User: The target is a DUF1828 domain-containing protein from Barnesiella, and the binder is a 94-residue minibinder.

Target: MRTLKQVIIESNDDIELWSSITVWEGPRHELAIQLEFIDHDDHTRDHKITATLDRGEATLLADRLGIAPEAIPQTLFDRYGDTSNTSVPSGVEALFEEILNFILDHGARYRLIRE

Starting design: QREEFIFYRKDDDVVVEIKSPSSGDTLTMGIPRDQLKAFLYKLRQLFRLSDNPKLLRAFLEAARGNSTSDRQLYLAIFLSIVFRFMRRRRRRRR

A model of the two together, with the target as the first chain:
Amino acid sequence: MRTLKQVIIESNDDIELWSSITVWEGPRHELAIQLEFIDHDDHTRDHKITATLDRGEATLLADRLGIAPEAIPQTLFDRYGDTSNTSVPSGVEALFEEILNFILDHGARYRLIRE
Amino acid sequence: QREEFIFYRKDDDVVVEIKSPSSGDTLTMGIPRDQLKAFLYKLRQLFRLSDNPKLLRAFLEAARGNSTSDRQLYLAIFLSIVFRFMRRRRRRRR
């Protein structure tokens, strides 16, 4: 199985600020969901926030969704990849919060780290 | 390194465990489910600020030895600080 990053969404309606959400399966079968933020006016504000589900939690989430764990990235893309309300960075960031809440609603836990 | 935030459900609350990378200490707090999005929003805004790790660390240390009601007060203070930084960015945008 190959680990591929899936871009769920990225902003395109602000010249100075850019945000994106990517999801992937790590080499230990963890699920990673990352928000990246770029401030072209002040790159000291650039950062990434990564939520990680270990293998057991990713498996639990997949079971609750009725899918294979490796299908989680595509499932999140299919569910949240509509850009109509998220073309600005704040909309992308709000979607990240929705995804994280969705994970908790299905009984999985995650770790959140700023990189 | 930076603090690690662990989120999980317990009963009707969301538990947040905040682990210090330097000391190994953990601060645990509960957040009502309907306040989780607001908490995540404020935490993300704090993460955008270049010196926010110091502010977040100071807040967490001040909250560590306090009762549940005191932690609620510190959370309110934390959120108001994040709102102040958000207002600065909004004014700069134009």

How does this design sit on the target?

Advisor: It finds no reliable placement. All structures and binding effects discussed here are computed, not measured.

User: What does the mutation R44L, in the binder's first helix, do?

Advisor: The modelled interface improves, and this candidate becomes the current lead. The binder now settles, with L44 against target I49, F96, E93 and E97. Leucine probably suits the nonpolar surface of I49 and F96 better than a long, charged arginine.

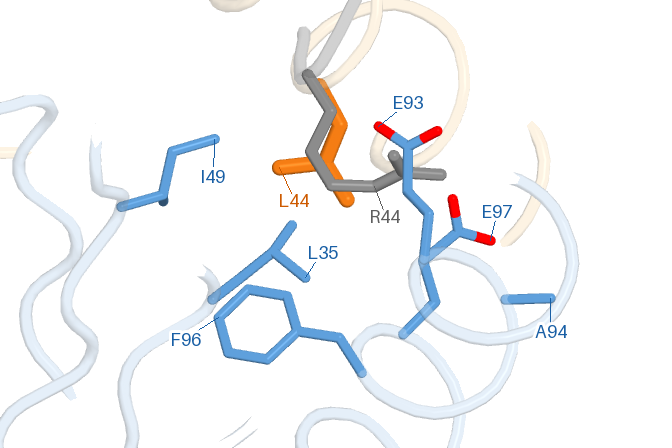
R44L beside target I49, E93, F96 and E97, with the old side chain gray, the new one orange and target residues blue. Throughout, dashed lines are the polar contacts of just the one model drawn; only those that persist from model to model count as bonds in the text.

User: And L40N, one turn earlier?

Advisor: It scores far below the current lead. L40 only grazes target E97, N101 and Y110, yet with asparagine the binder loses its defined position. A polar amide may be poorly tolerated here.

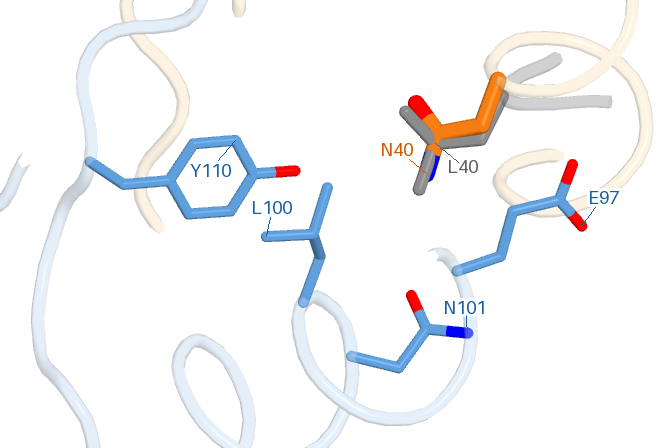
L40N with target E97, L100, N101 and Y110.

User: What about Y41H next door?

Advisor: This candidate is predicted to bind more tightly and takes over as the current lead. Tyrosine just brushes target E97, whereas histidine rests against it and forms a hydrogen bond, a plausible source of the gain. Binder L40 also settles against target E97 and L100, though binder I6 loosens from target R111.

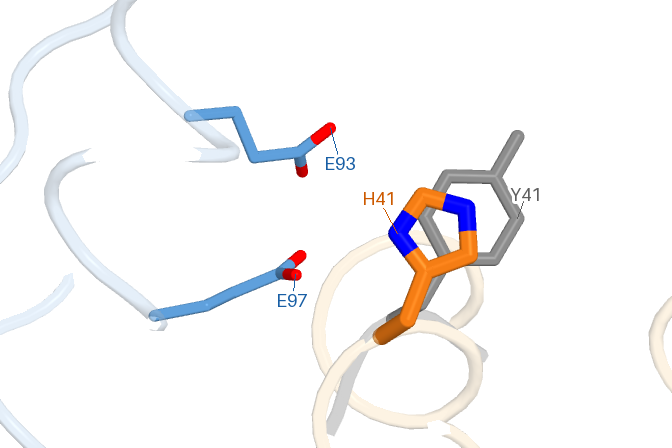
Y41H with target E93 and E97.

User: How does F7L fare, in the binder's first strand?

Advisor: The modelled interface deteriorates. F7 lies against target L104, Y110 and L112, and its backbone hydrogen-bonds to that of Y110. Leucine keeps everything except L112, suggesting that the ring's reach matters.

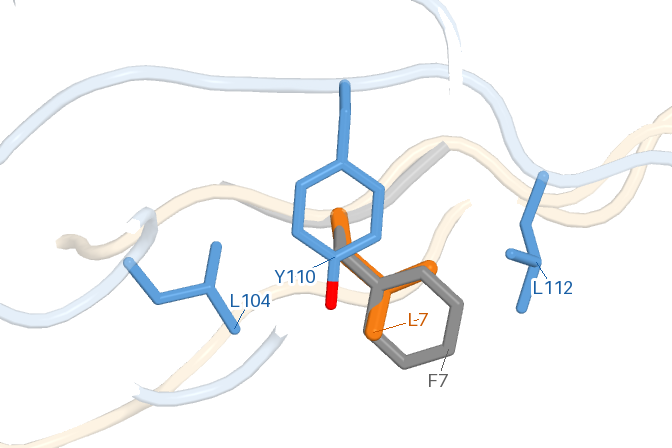
F7L with target L104, Y110 and L112.

User: What happens with R9Y+V14F, on the first and second strands?

Advisor: The pair is predicted to destabilize the complex severely. Binder R9 and V14 both touch target L104, and with two aromatic replacements no dependable pose remains. Crowding is possible, but neither mutation can be blamed individually.

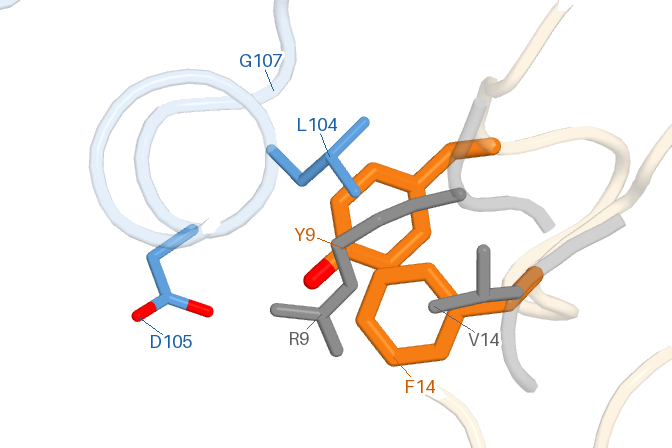
R9Y+V14F with target L104, D105 and G107.

User: And L44T?

Advisor: It is predicted to bind more weakly. Threonine still touches target I49 and forms hydrogen bonds to E93 and E97, but loses leucine's contact with F96. The polar bonds apparently do not repay the lost hydrophobic packing.

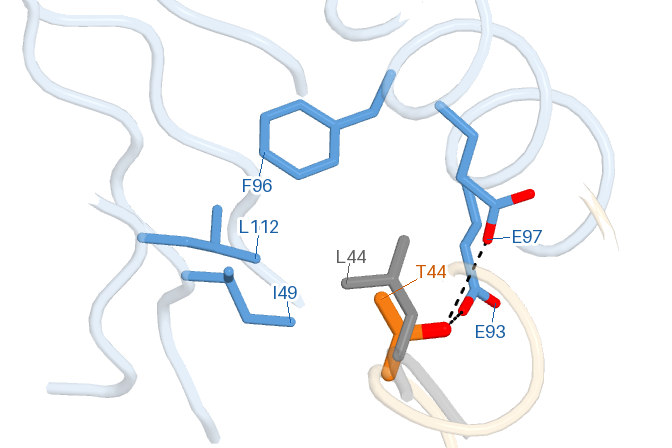
L44T with target I49, E93, F96 and E97.

User: What comes of F7L+L40F?

Advisor: This candidate scores below the current lead. F40 extends beyond target E97 and L100 to N101, L104 and Y110, and binder L36 meets target N101, but L7 again misses target L112. Since F7L also fares worse alone, the effect of L40F itself is uncertain.

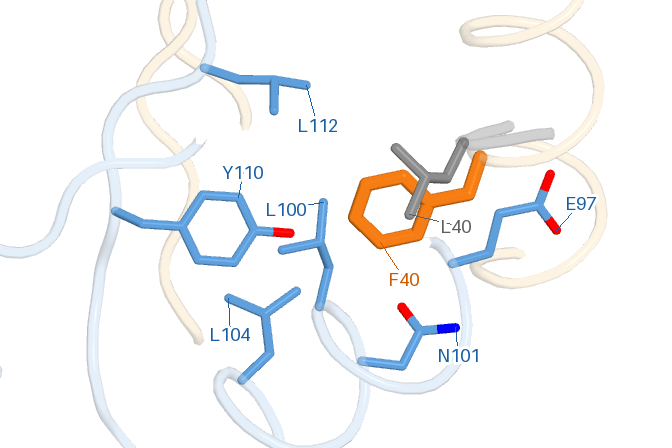
L40F with target E97, L100, N101, L104 and Y110.

User: What does Y8R do in the first strand?

Advisor: The modelled interface is essentially unchanged, so the current lead stays. Y8 leans on target R109, while arginine only skims R109 and L104, and binder R9 loses target L104. These contacts appear to be dispensable.

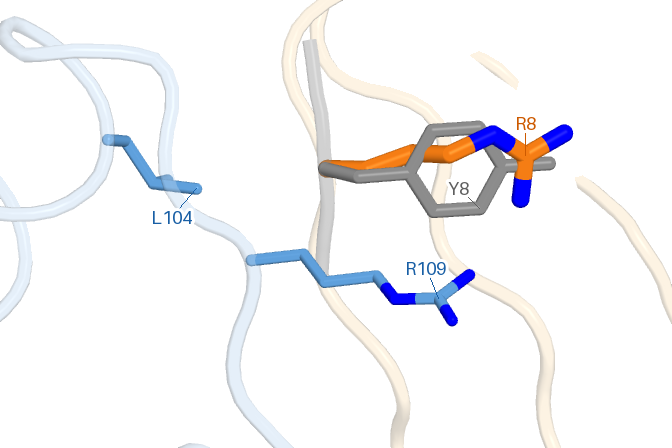
Y8R with target L104 and R109.

User: And L43Q+F47L, both in the first helix?

Advisor: Predicted binding is much weaker, with no settled placement. In the current lead, L43 lightly touches target L112, while F47 contacts target I49, L112 and R114 and hydrogen-bonds to R114 through backbone. Less hydrophobic cover around L112 could explain it, though the two mutations cannot be separated.

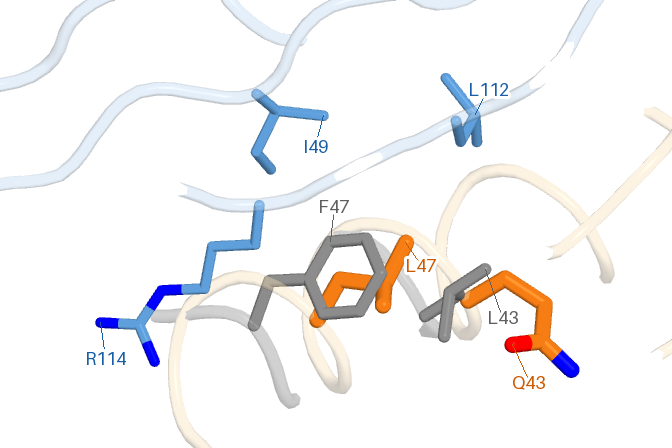
L43Q+F47L with target I49, L112 and R114.

User: What about E4M, early in the first strand?

Advisor: It scores about level with the current lead and is not kept. Methionine preserves the contacts with target R111 and I113 but gives up glutamate's salt bridge to R111. That charge pair seems optional.

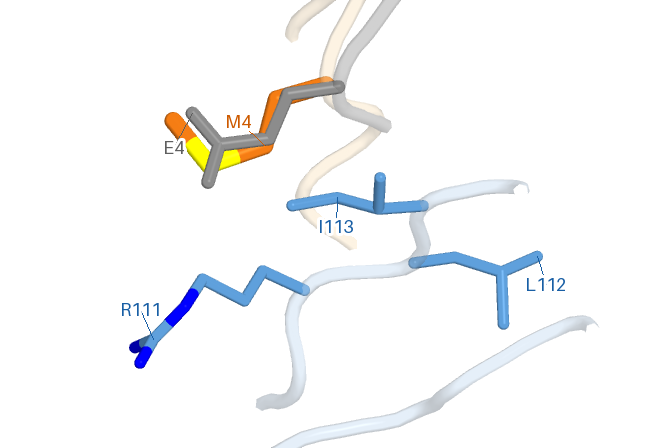
E4M with target R111 and I113.

User: How does L44Y do?

Advisor: The modelled interface deteriorates sharply. Leucine fits among target I49, E93, F96 and E97, but with tyrosine the binder has no trustworthy pose. The larger ring and its hydroxyl probably overfill that space.

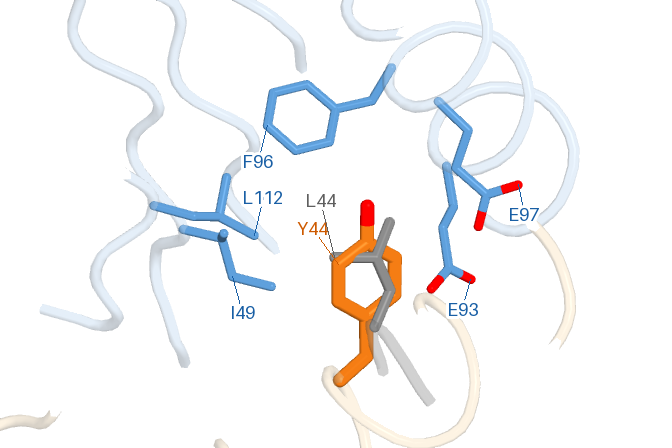
L44Y with target I49, E93, F96 and E97.

User: And F7P?

Advisor: It is predicted to destabilize the complex greatly. P7 touches only target Y110 and loses the backbone hydrogen bond, consistent with proline having no amide hydrogen to donate. Binder R9 and V14 leave target L104, and the salt bridge from binder R33 to target D105 breaks. New contacts from binder I6, L36 and K37 do not compensate.

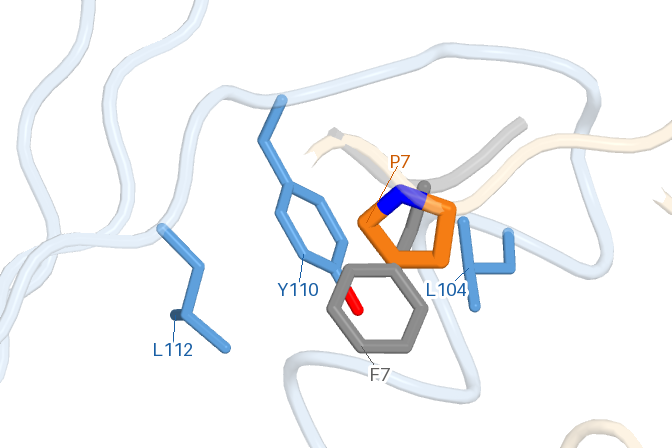
F7P with target L104, Y110 and L112.

User: What about Y8R+L36A, spanning strand and helix?

Advisor: The candidate scores roughly the same, leaving the current lead in place. R8 rests on target R109 as tyrosine does, and A36 drops leucine's faint contacts with target N101 and L104. Binder K37 gains target N101, while binder R9 loses target L104. As Y8R alone is neutral, L36 probably contributes little.

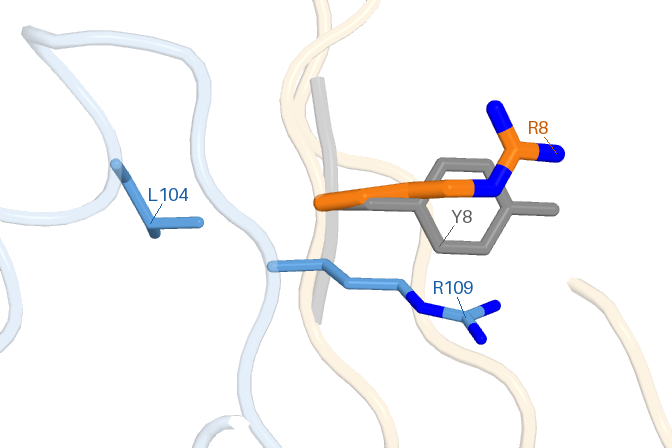
Y8R with target L104 and R109.

User: What does F7M give?

Advisor: Weaker predicted binding. Methionine retains target L104, Y110 and the backbone bond but, like leucine, misses L112. Binder L36 gains target L104 as binder L40 loses target E97. A flexible hydrophobic chain seems an incomplete substitute for the ring.

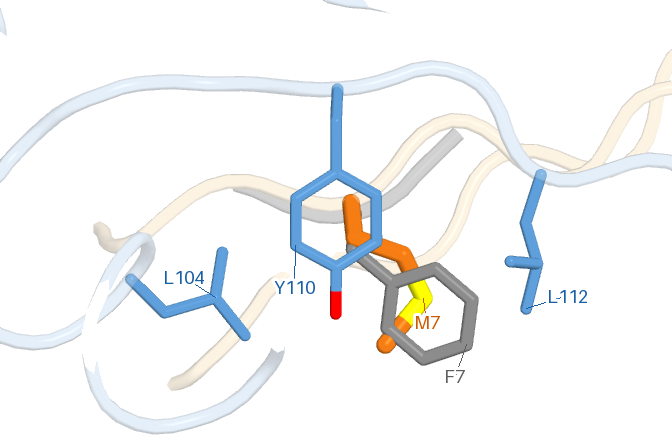
F7M with target L104, Y110 and L112.

User: And F47H?

Advisor: The modelled interface deteriorates. Histidine keeps phenylalanine's contacts with target I49 and R114, including the hydrogen bond, but loses L112. A smaller, more polar ring likely covers this hydrophobic patch less well.

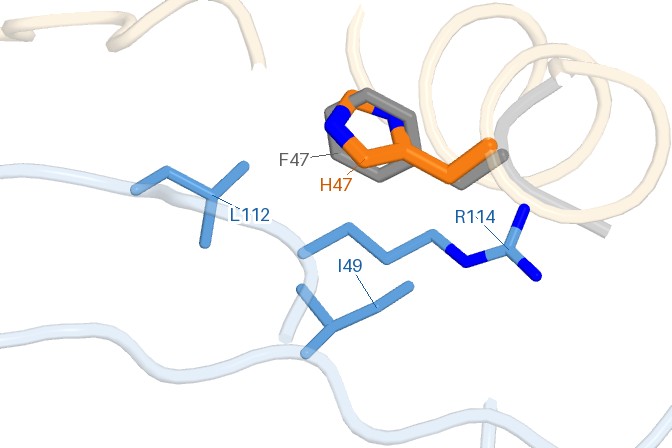
F47H with target I49, L112 and R114.

User: How about Y8D?

Advisor: It scores below the current lead. Aspartate still touches target R109, and binder V14 loses target L104. Charge does not explain this, since an acid should suit R109 and arginine is tolerated here. Aspartate's low preference for strands may be responsible.

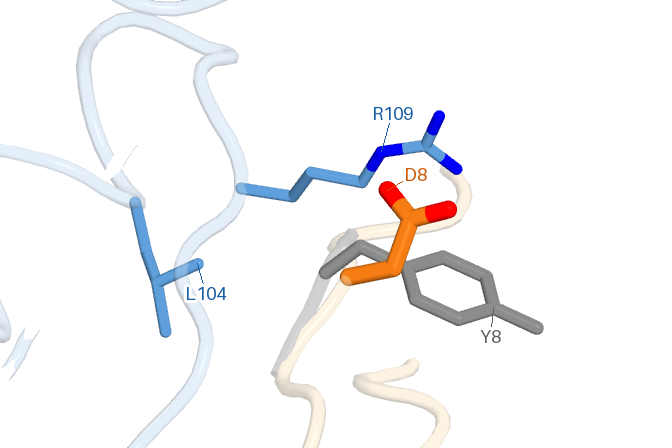
Y8D with target L104 and R109.

User: What happens with F7N?

Advisor: This candidate is predicted to bind far more weakly. Without the ring against target L104, Y110 and L112, the binder has no consistent position. A small polar side chain is presumably a poor match for that surface.

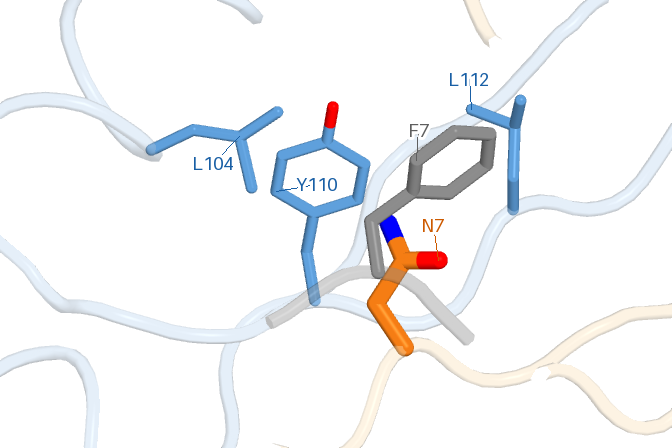
F7N with target L104, Y110 and L112.

User: And I6T+F78D, in the first strand and a loop?

Advisor: Together they are predicted to stabilize the complex, making this the current lead. T6 grazes target Y110 and R111 as isoleucine does, and also R109, while position 78 has no lasting target contact either way. Elsewhere, binder F5 gains target L112, and binder R48 forms a hydrogen bond to target R45 through backbone. The mutated residues' own contacts do not explain the gain, and neither mutation can be credited alone.

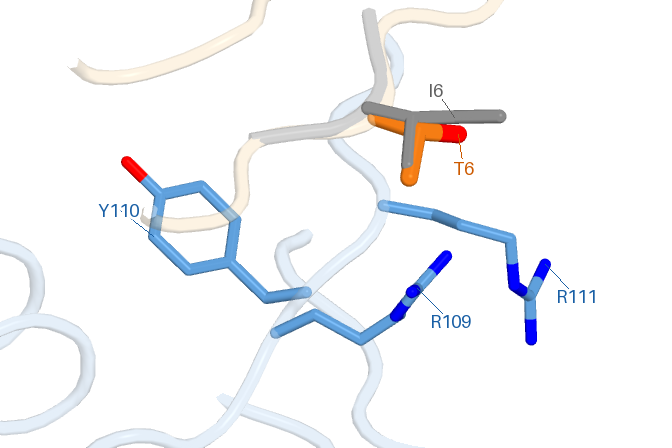
I6T with target R109, Y110 and R111.

User: Which design comes out best overall?

Advisor: The one carrying I6T+Y41H+R44L+F78D. It scores far above the start and has a confidently predicted interface.

Final design: QREEFTFYRKDDDVVVEIKSPSSGDTLTMGIPRDQLKAFLHKLLQLFRLSDNPKLLRAFLEAARGNSTSDRQLYLAIDLSIVFRFMRRRRRRRR

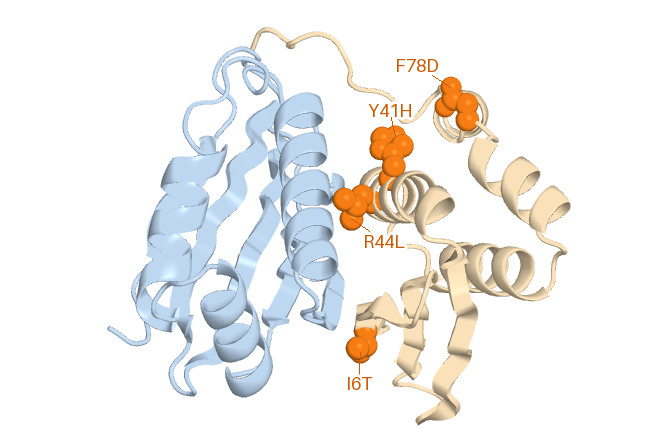
The final complex, with the target pale blue, the binder pale orange and side chains that differ from the start as orange spheres.

User: What does this target want from a binder?

Advisor: The predictions favor a strand and a helix covering its hydrophobic surface together. The strand pairs through the backbones of binder F5 and F7 with target L112 and Y110. Position 7 does best as phenylalanine, which spans target L104, Y110 and L112.

On the helix, they favor leucine at 44 against target I49 and F96, phenylalanine at 47 against target I49 and R114, a nonpolar residue such as leucine at 40, and histidine at 41 bonding to target E97. Salt bridges join binder R33 and R48 to target D105 and E93, though their individual value is untested. Binder positions 4, 8 and 36 allow some variation.

The predictions argue against proline or smaller side chains at 7, aspartate at 8, asparagine at 40, histidine at 47, and arginine, threonine or tyrosine at 44. The pairs R9Y+V14F and L43Q+F47L are also disfavored.